Interviewer: The target is a nonstructural protein from unclassified Microviridae: MIYKIYSIFDAKVEAYLAPIFLRSHGEAIRSFEGAALDEKSQFHRNAEDYTLFHLGEFDDSTALFQMEMIPVPLAKAHEVLARQASAA

The starting binder is a nanobody, numbered sequentially along its chain: QVQLQESGGGLVQAGDSLRLSCTTSGSTFIIYATGWFRQAPGEEREFGASITRDGITEYADSVKGRFTISRDNAKNTVYLQMNSLKAEDTAVYYCAAIIGFATSKEEAYDYWGQGTQVTVSS

Here is the predicted structure of the unmutated complex.
Amino acid sequence: MIYKIYSIFDAKVEAYLAPIFLRSHGEAIRSFEGAALDEKSQFHRNAEDYTLFHLGEFDDSTALFQMEMIPVPLAKAHEVLARQASAA
Amino acid sequence: QVQLQESGGGLVQAGDSLRLSCTTSGSTFIIYATGWFRQAPGEEREFGASITRDGITEYADSVKGRFTISRDNAKNTVYLQMNSLKAEDTAVYYCAAIIGFATSKEEAYDYWGQGTQVTVSS
Repeated sequence: MIYKIYSIFDAKVEAYLAPIFLRSHGEAIRSFEGAALDEKSQFHRNAEDYTLFHLGEFDDSTALFQMEMIPVPLAKAHEVLARQASAA
Repeated sequence: QVQLQESGGGLVQAGDSLRLSCTTSGSTFIIYATGWFRQAPGEEREFGASITRDGITEYADSVKGRFTISRDNAKNTVYLQMNSLKAEDTAVYYCAAIIGFATSKEEAYDYWGQGTQVTVSS
């Protein structure tokens, strides 16, 4: 099976959080948006600092990674919050 | 592909402590966060606490300061240390795992245990 690899960059700390493994960009974006809209989450409280990235893929049948040359941005937490505020 | 098993529930008196365990098996590398939810009789299931792979913790206000979530990666186990228990803590406690980003919303959790009963007598 091929997993897509994602992480969140924290601009304040200048570091990426532990990677996660999902099947699609859509799934990753939905999960990130749900977390950013959760008032209890750090992605809500400090939304200006967090960006979701695609890092690459992992194939569990070969143990091989195929990584992006550089992380590819997919979504920013503050933009998720701005869209929710506009729709309200 | 991921299985969760709770243990450590039981009957205790108010003011006592109890430690719950959640052991995971299967494809555990996909788990980003593990959480505890609880459901009292006649109530909806509510968020208690969560811990991410990064060690980031979140607590519901009702348990903050009394409950501590922790993890032991070598044992694939997440613990909920419950101190200063009250009768209102009586519930079935569920362990849950999420492969996406951590949240307090139960509908985002992908895998669930069977639950363990905690009863606090006054």

How does it sit?

Designer: All structures and outcomes here are computed, not measured in a laboratory. In CDR3, Phe101 nestles among target Ile8, Ile20, Ser31, Phe32 and Leu52, while Thr103 and Ser104 hydrogen-bond to target Asp38. CDR1 covers target Tyr3, Ile20 and Phe21. CDR2 bonds to the target backbone at Ala18 and Pro19.

Interviewer: The first candidate combines D54Y and F101L. Binder Asp54 touches target Leu17 and bonds to Ala18's backbone; Phe101 occupies that largely hydrophobic pocket. Is affinity expected to increase?

Designer: No, a decrease is expected. No reliable pose emerges. Losing the aromatic ring or the aspartate's bond could be responsible.

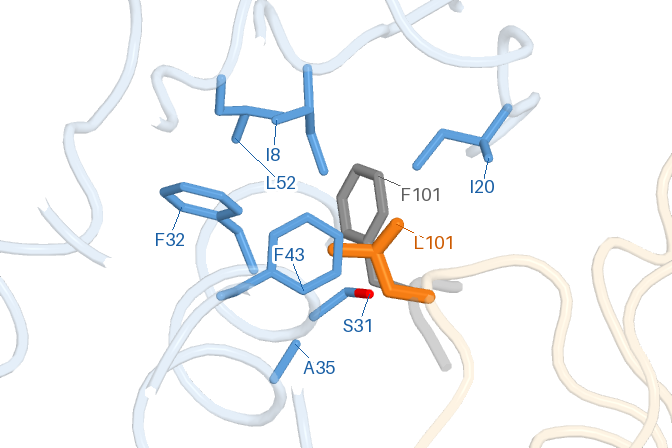
F101L amid target residues including Ile8, Phe32 and Leu52, with the old side chain gray, the new orange and the target blue. Throughout, dashed lines are the polar contacts of just the one model drawn; the text counts only contacts that most of the models share.

Interviewer: Binder Tyr32 touches target Ile20, Glu58 pairs with target Arg45, and Ser104 bonds to target Asp38. With Y32F, E58R and S104P, should we expect improvement?

Designer: No, expect a decline. The binder's placement becomes uncertain. Hydroxyl loss, charge reversal and proline's missing backbone NH are all plausible causes.

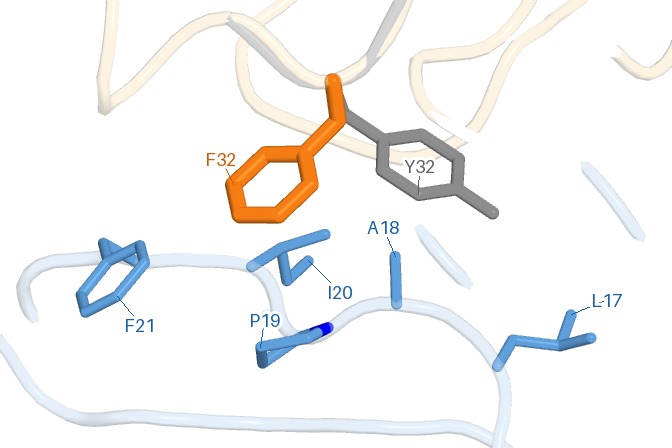
Y32F, overlaid on the earlier pose, near target Ala18, Pro19 and Ile20.

Interviewer: How would you categorise I56V, E58D and F101S together? The original residues meet target Gln42, Arg45 and the pocket, respectively.

Designer: Affinity-reducing, by prediction, with no dependable pose. Serine probably leaves the pocket underfilled, though the other shortened side chains may contribute.

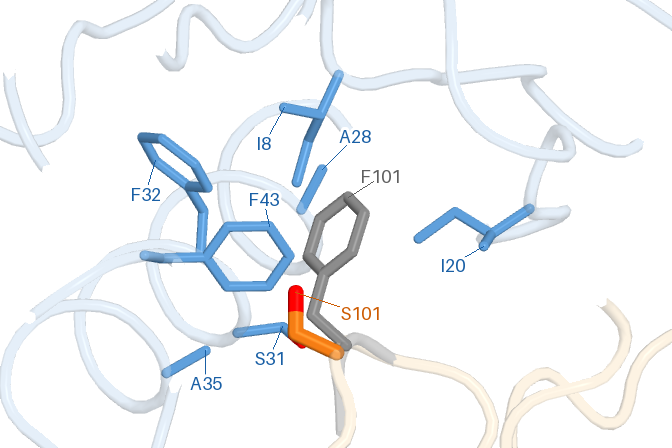
F101S, overlaid on the earlier pose, among target Ile8, Ile20 and Phe32.

Interviewer: Binder Ile99 rests on target Leu22. How does I99V change binding?

Designer: It leaves predicted binding about as is. Valine still reaches Leu22, which may suffice, although binder Thr103 loses its bond to target Asp38. The starting design remains the running best.

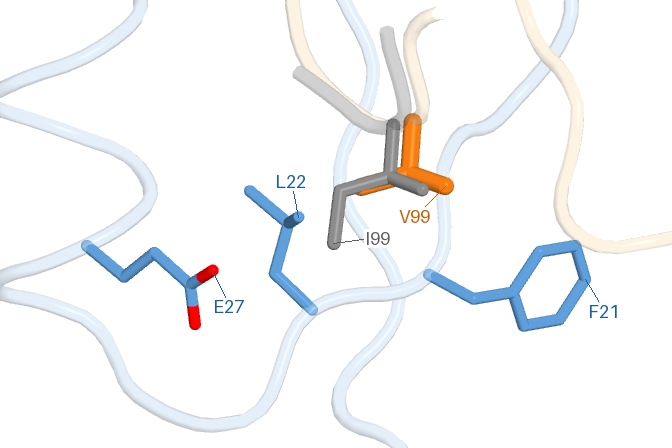
I99V beside target Phe21, Leu22 and Glu27.

Interviewer: Binder Ala102 only grazes target Ala35. Is A102E expected to increase affinity?

Designer: Yes, an increase is expected, and A102E is carried forward. Glutamate lies against the target helix at Gly34 and Ala35. That added reach probably helps, even though binder Thr103's bond to target Asp38 disappears.

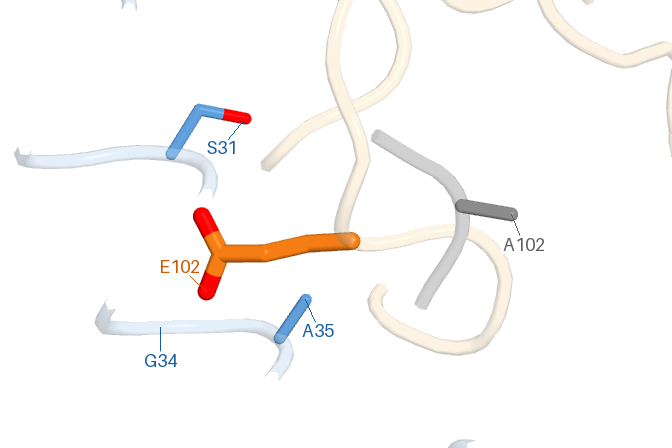
A102E beside target Ser31, Gly34 and Ala35.

Interviewer: If I99R replaces the isoleucine on target Leu22, should the binder improve?

Designer: No, expect no meaningful change, so isoleucine stays. Arginine keeps that contact and forms a salt bridge with target Glu27, but approaches positively charged target Arg23. Bonds to target Asp38 return while binder Glu102 loses its helix packing, so gains and losses may cancel.

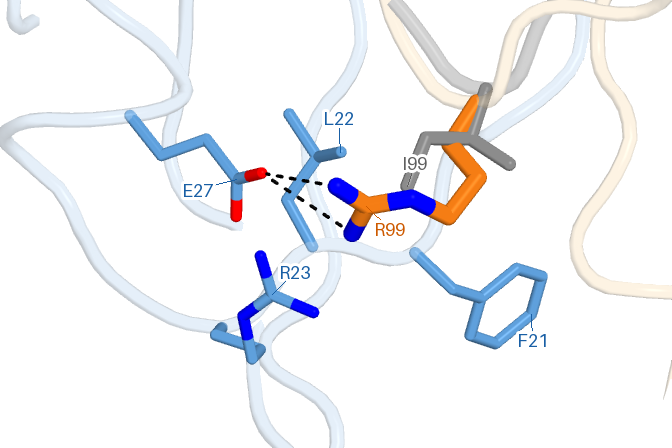
I99R near target Leu22, Arg23 and Glu27.

Interviewer: Binder Ile30 touches target Tyr3, Asp54 bonds to target Ala18, and Phe101 sits in the pocket. Categorise I30L with D54L and F101N.

Designer: Strongly affinity-reducing in the prediction, without a trustworthy pose. A polar amide among hydrophobic residues and a lost hydrogen bond are both suspects.

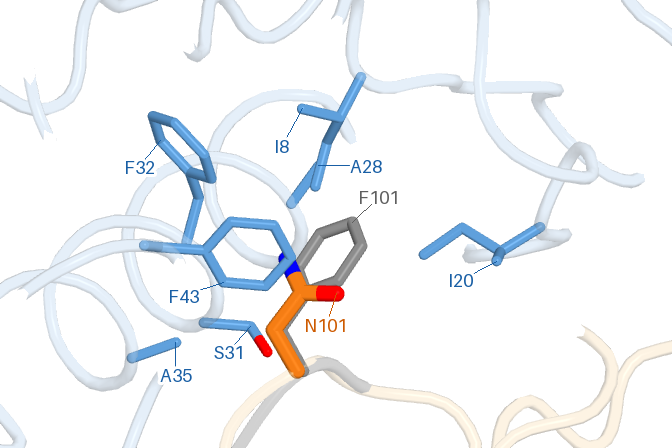
F101N, overlaid on the earlier pose, among target Ile8, Phe32 and Phe43.

Interviewer: Binder Gly100 just brushes target Leu22 and Ser31. What does G100F do?

Designer: It sharply erodes predicted binding. No clear placement emerges; perhaps the ring has no room, or the loop needs glycine's flexibility.

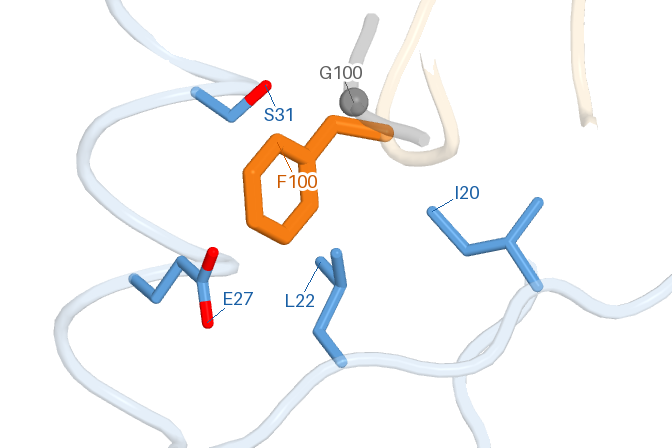
G100F, overlaid on the earlier pose, near target Leu22, Glu27 and Ser31.

Interviewer: I30R and F101W change the residues on target Tyr3 and in the pocket. Is higher affinity expected?

Designer: Yes, a large increase is expected, and both join the running best. Trp101 keeps phenylalanine's contacts, including the backbone bond to target Ser31, and adds target Tyr6, Leu22, Ala28 and Phe43. Its larger ring system probably fills the pocket better. Binder Arg30 keeps Tyr3 and bonds to target Phe21's backbone, though near target Arg23's like charge. This candidate cannot divide the credit.

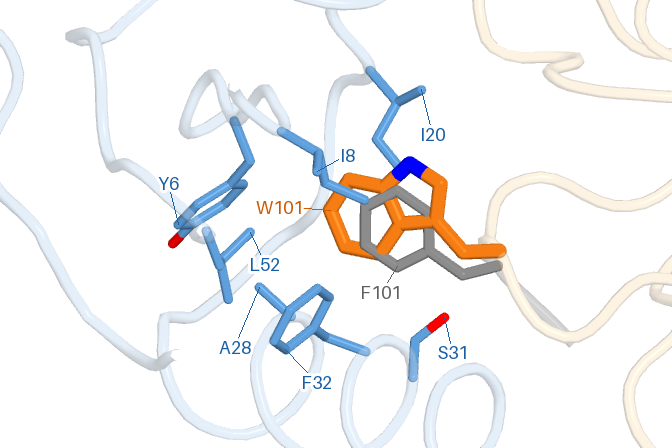
F101W among target Tyr6, Ile8, Ala28 and Phe32.

Interviewer: Binder Ile56 leans on target Gln42. Should we expect I56K to help?

Designer: No, expect a decline. Lysine keeps the contact and adds a hydrogen bond to Gln42. Binder Phe29 gains target Phe58, while Trp101 loses target Leu22. These contacts don't clearly explain the decline.

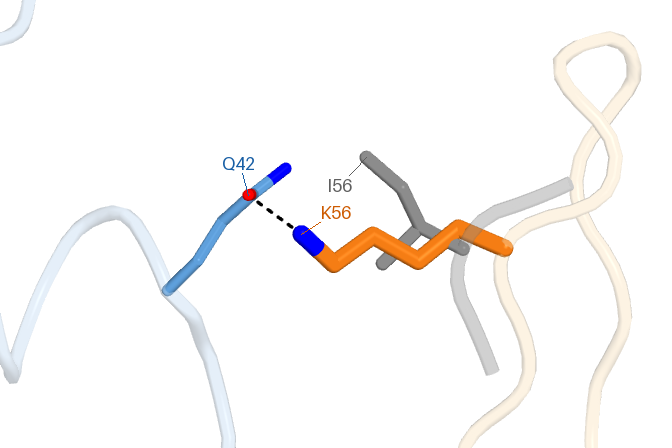
I56K beside target Gln42.

Interviewer: Binder Phe29 lies against target Tyr3 and Phe21, and Trp101 fills the pocket. Where does F29L with W101V fall?

Designer: It is predicted to be strongly affinity-reducing, and the pose is unresolved. Both edits remove aromatic surface, probably sacrificing close packing.

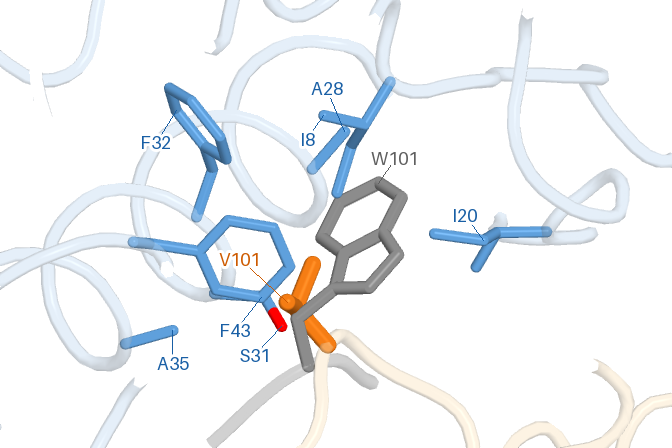
W101V among target Ile8, Ile20 and Phe32.

Interviewer: How does Y32F alone, at the contact with target Ile20, affect binding?

Designer: It greatly weakens modelled binding. The ring still meets Ile20; binder Phe29 loses target Tyr3, and binder Glu58 gains target Lys40. The hydroxyl seems important, though the contacts don't reveal why.

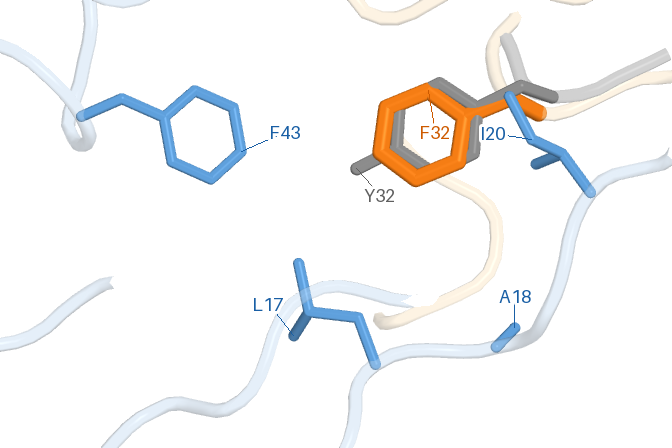
Y32F near target Leu17, Ala18, Ile20 and Phe43.

Interviewer: Binder Arg30 engages target Tyr3 and Phe21, while Gly100 now skims target Ile20 and Ser31. Are R30F and G100W expected to raise affinity?

Designer: No, a large decrease is expected, with no credible pose. As with G100F, replacing glycine may crowd or distort the loop, but losing arginine could contribute.

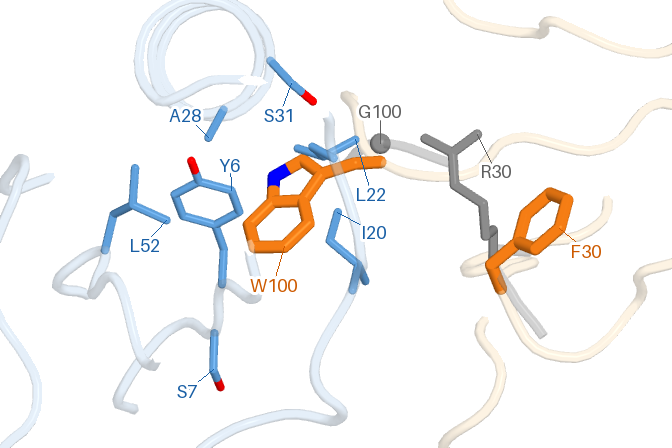
G100W and R30F, overlaid on the earlier pose, with target Ile20, Leu22 and Ser31.

Interviewer: Binder Ile99 still rests on target Leu22. Should I99R improve the present running best?

Designer: Yes, improvement is expected, and the edit is kept. Arginine only lightly contacts target Ile20, Leu22 and Glu27. Binder Arg53 loses its bond to target Pro19, and Trp101 loses target Leu22, so the contacts don't explain the gain. Its earlier neutrality suggests dependence on the edits made since.

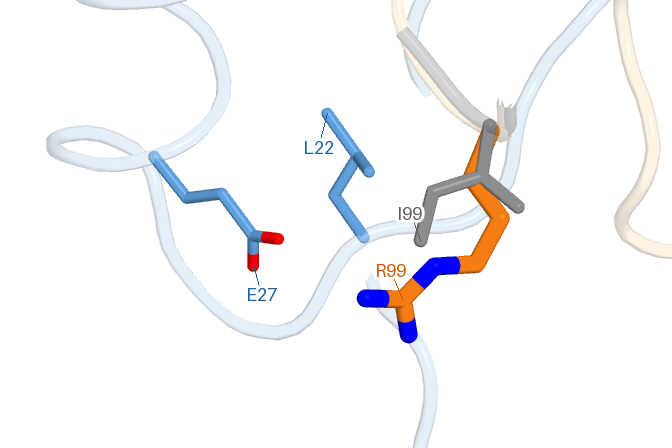
I99R beside target Leu22 and Glu27.

Interviewer: Binder Arg30 meets target Tyr3 and Phe21's backbone. Glu58 now touches target Lys40 and Ser41, near negatively charged Asp38, to which binder Ser104 bonds. Categorise R30T, E58Q and S104L together.

Designer: Affinity-enhancing, by prediction, and all are carried forward. Thr30 keeps target Tyr3, Gln58 makes only glancing contacts, and Leu104 lies against target Lys40. Binder Arg99 settles onto target Leu22, while Ile56 leaves target Gln42. Less charge repulsion or new nonpolar packing may help, but neither is isolated.

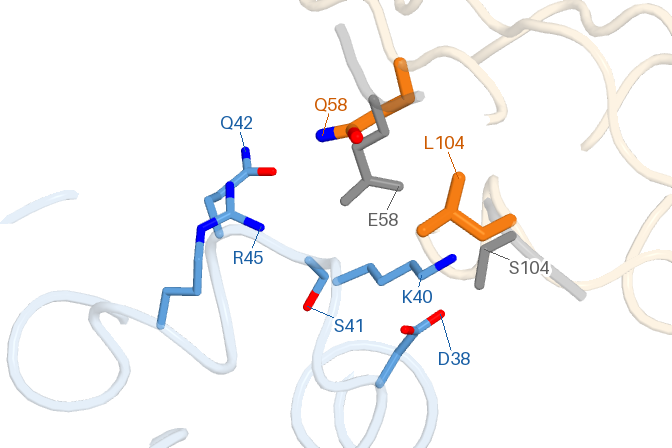
E58Q and S104L near target Asp38, Lys40 and Arg45.

Interviewer: What does L104G do, removing the side chain on target Lys40?

Designer: It leaves computed binding about the same, so leucine stays. Glycine merely grazes target Asp38, suggesting that leucine's packing contributes little.

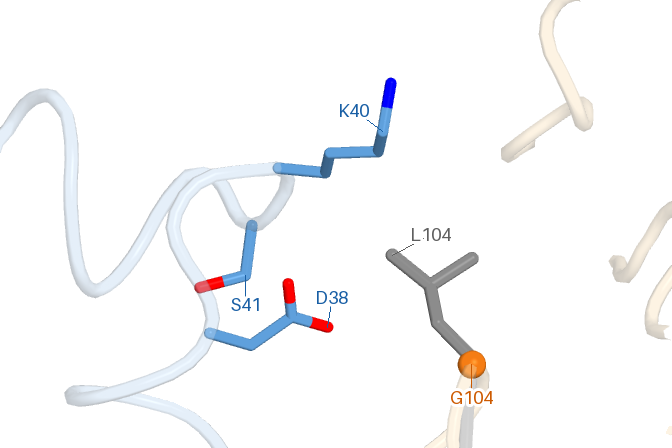
L104G near target Asp38, Lys40 and Ser41.

Interviewer: Binder Trp101 spans the pocket, including target Tyr6, Ala28 and Phe43. Is W101F expected to increase affinity?

Designer: No, a large decrease is expected. Phenylalanine keeps the other pocket contacts but loses those you name, while binder Ile56 regains target Gln42. This isolates tryptophan's value, probably from filling the pocket more completely.

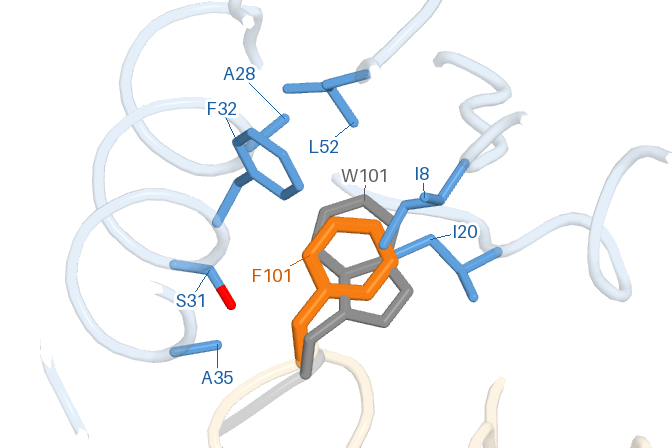
W101F among target Ile8, Ala28, Phe32 and Leu52.

Interviewer: Which design is best overall?

Designer: The one carrying I30T, E58Q, I99R, F101W, A102E and S104L. It is predicted to be far better than the start, with a confidently modelled interface: QVQLQESGGGLVQAGDSLRLSCTTSGSTFTIYATGWFRQAPGEEREFGASITRDGITQYADSVKGRFTISRDNAKNTVYLQMNSLKAEDTAVYYCAAIRGWETLKEEAYDYWGQGTQVTVSS

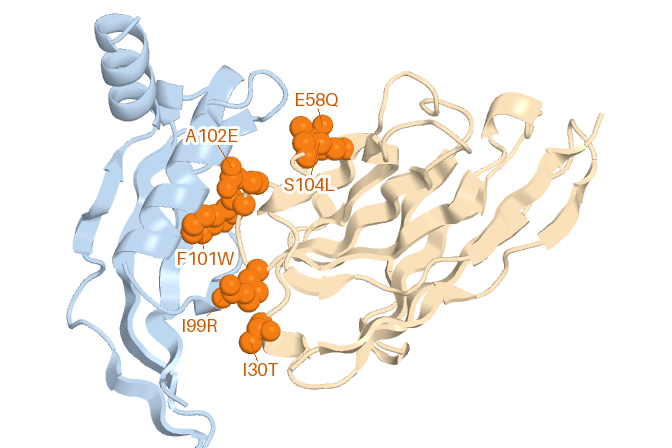
The final complex, with the target pale blue, the binder pale orange and side chains that differ from the start as orange spheres.

Interviewer: What does this target want from a binder?

Designer: The predictions favor tryptophan at binder position 101, filling the hydrophobic pocket between the target's strands and helix. Beside it they favor Gly100, and Glu102 against the helix. Arg99 helps in the later context, and ends up on target Leu22, paired with Glu27.

They also favor Tyr32, hydroxyl included, on target Ile20. Binder Phe29 on the target's aromatic patch and Asp54 on its backbone persist, though neither is tested alone. Position 104 tolerates leucine or glycine.

They disfavor smaller residues at 101, bulky aromatics at 100, phenylalanine at 32 and lysine at 56, despite its extra hydrogen bond.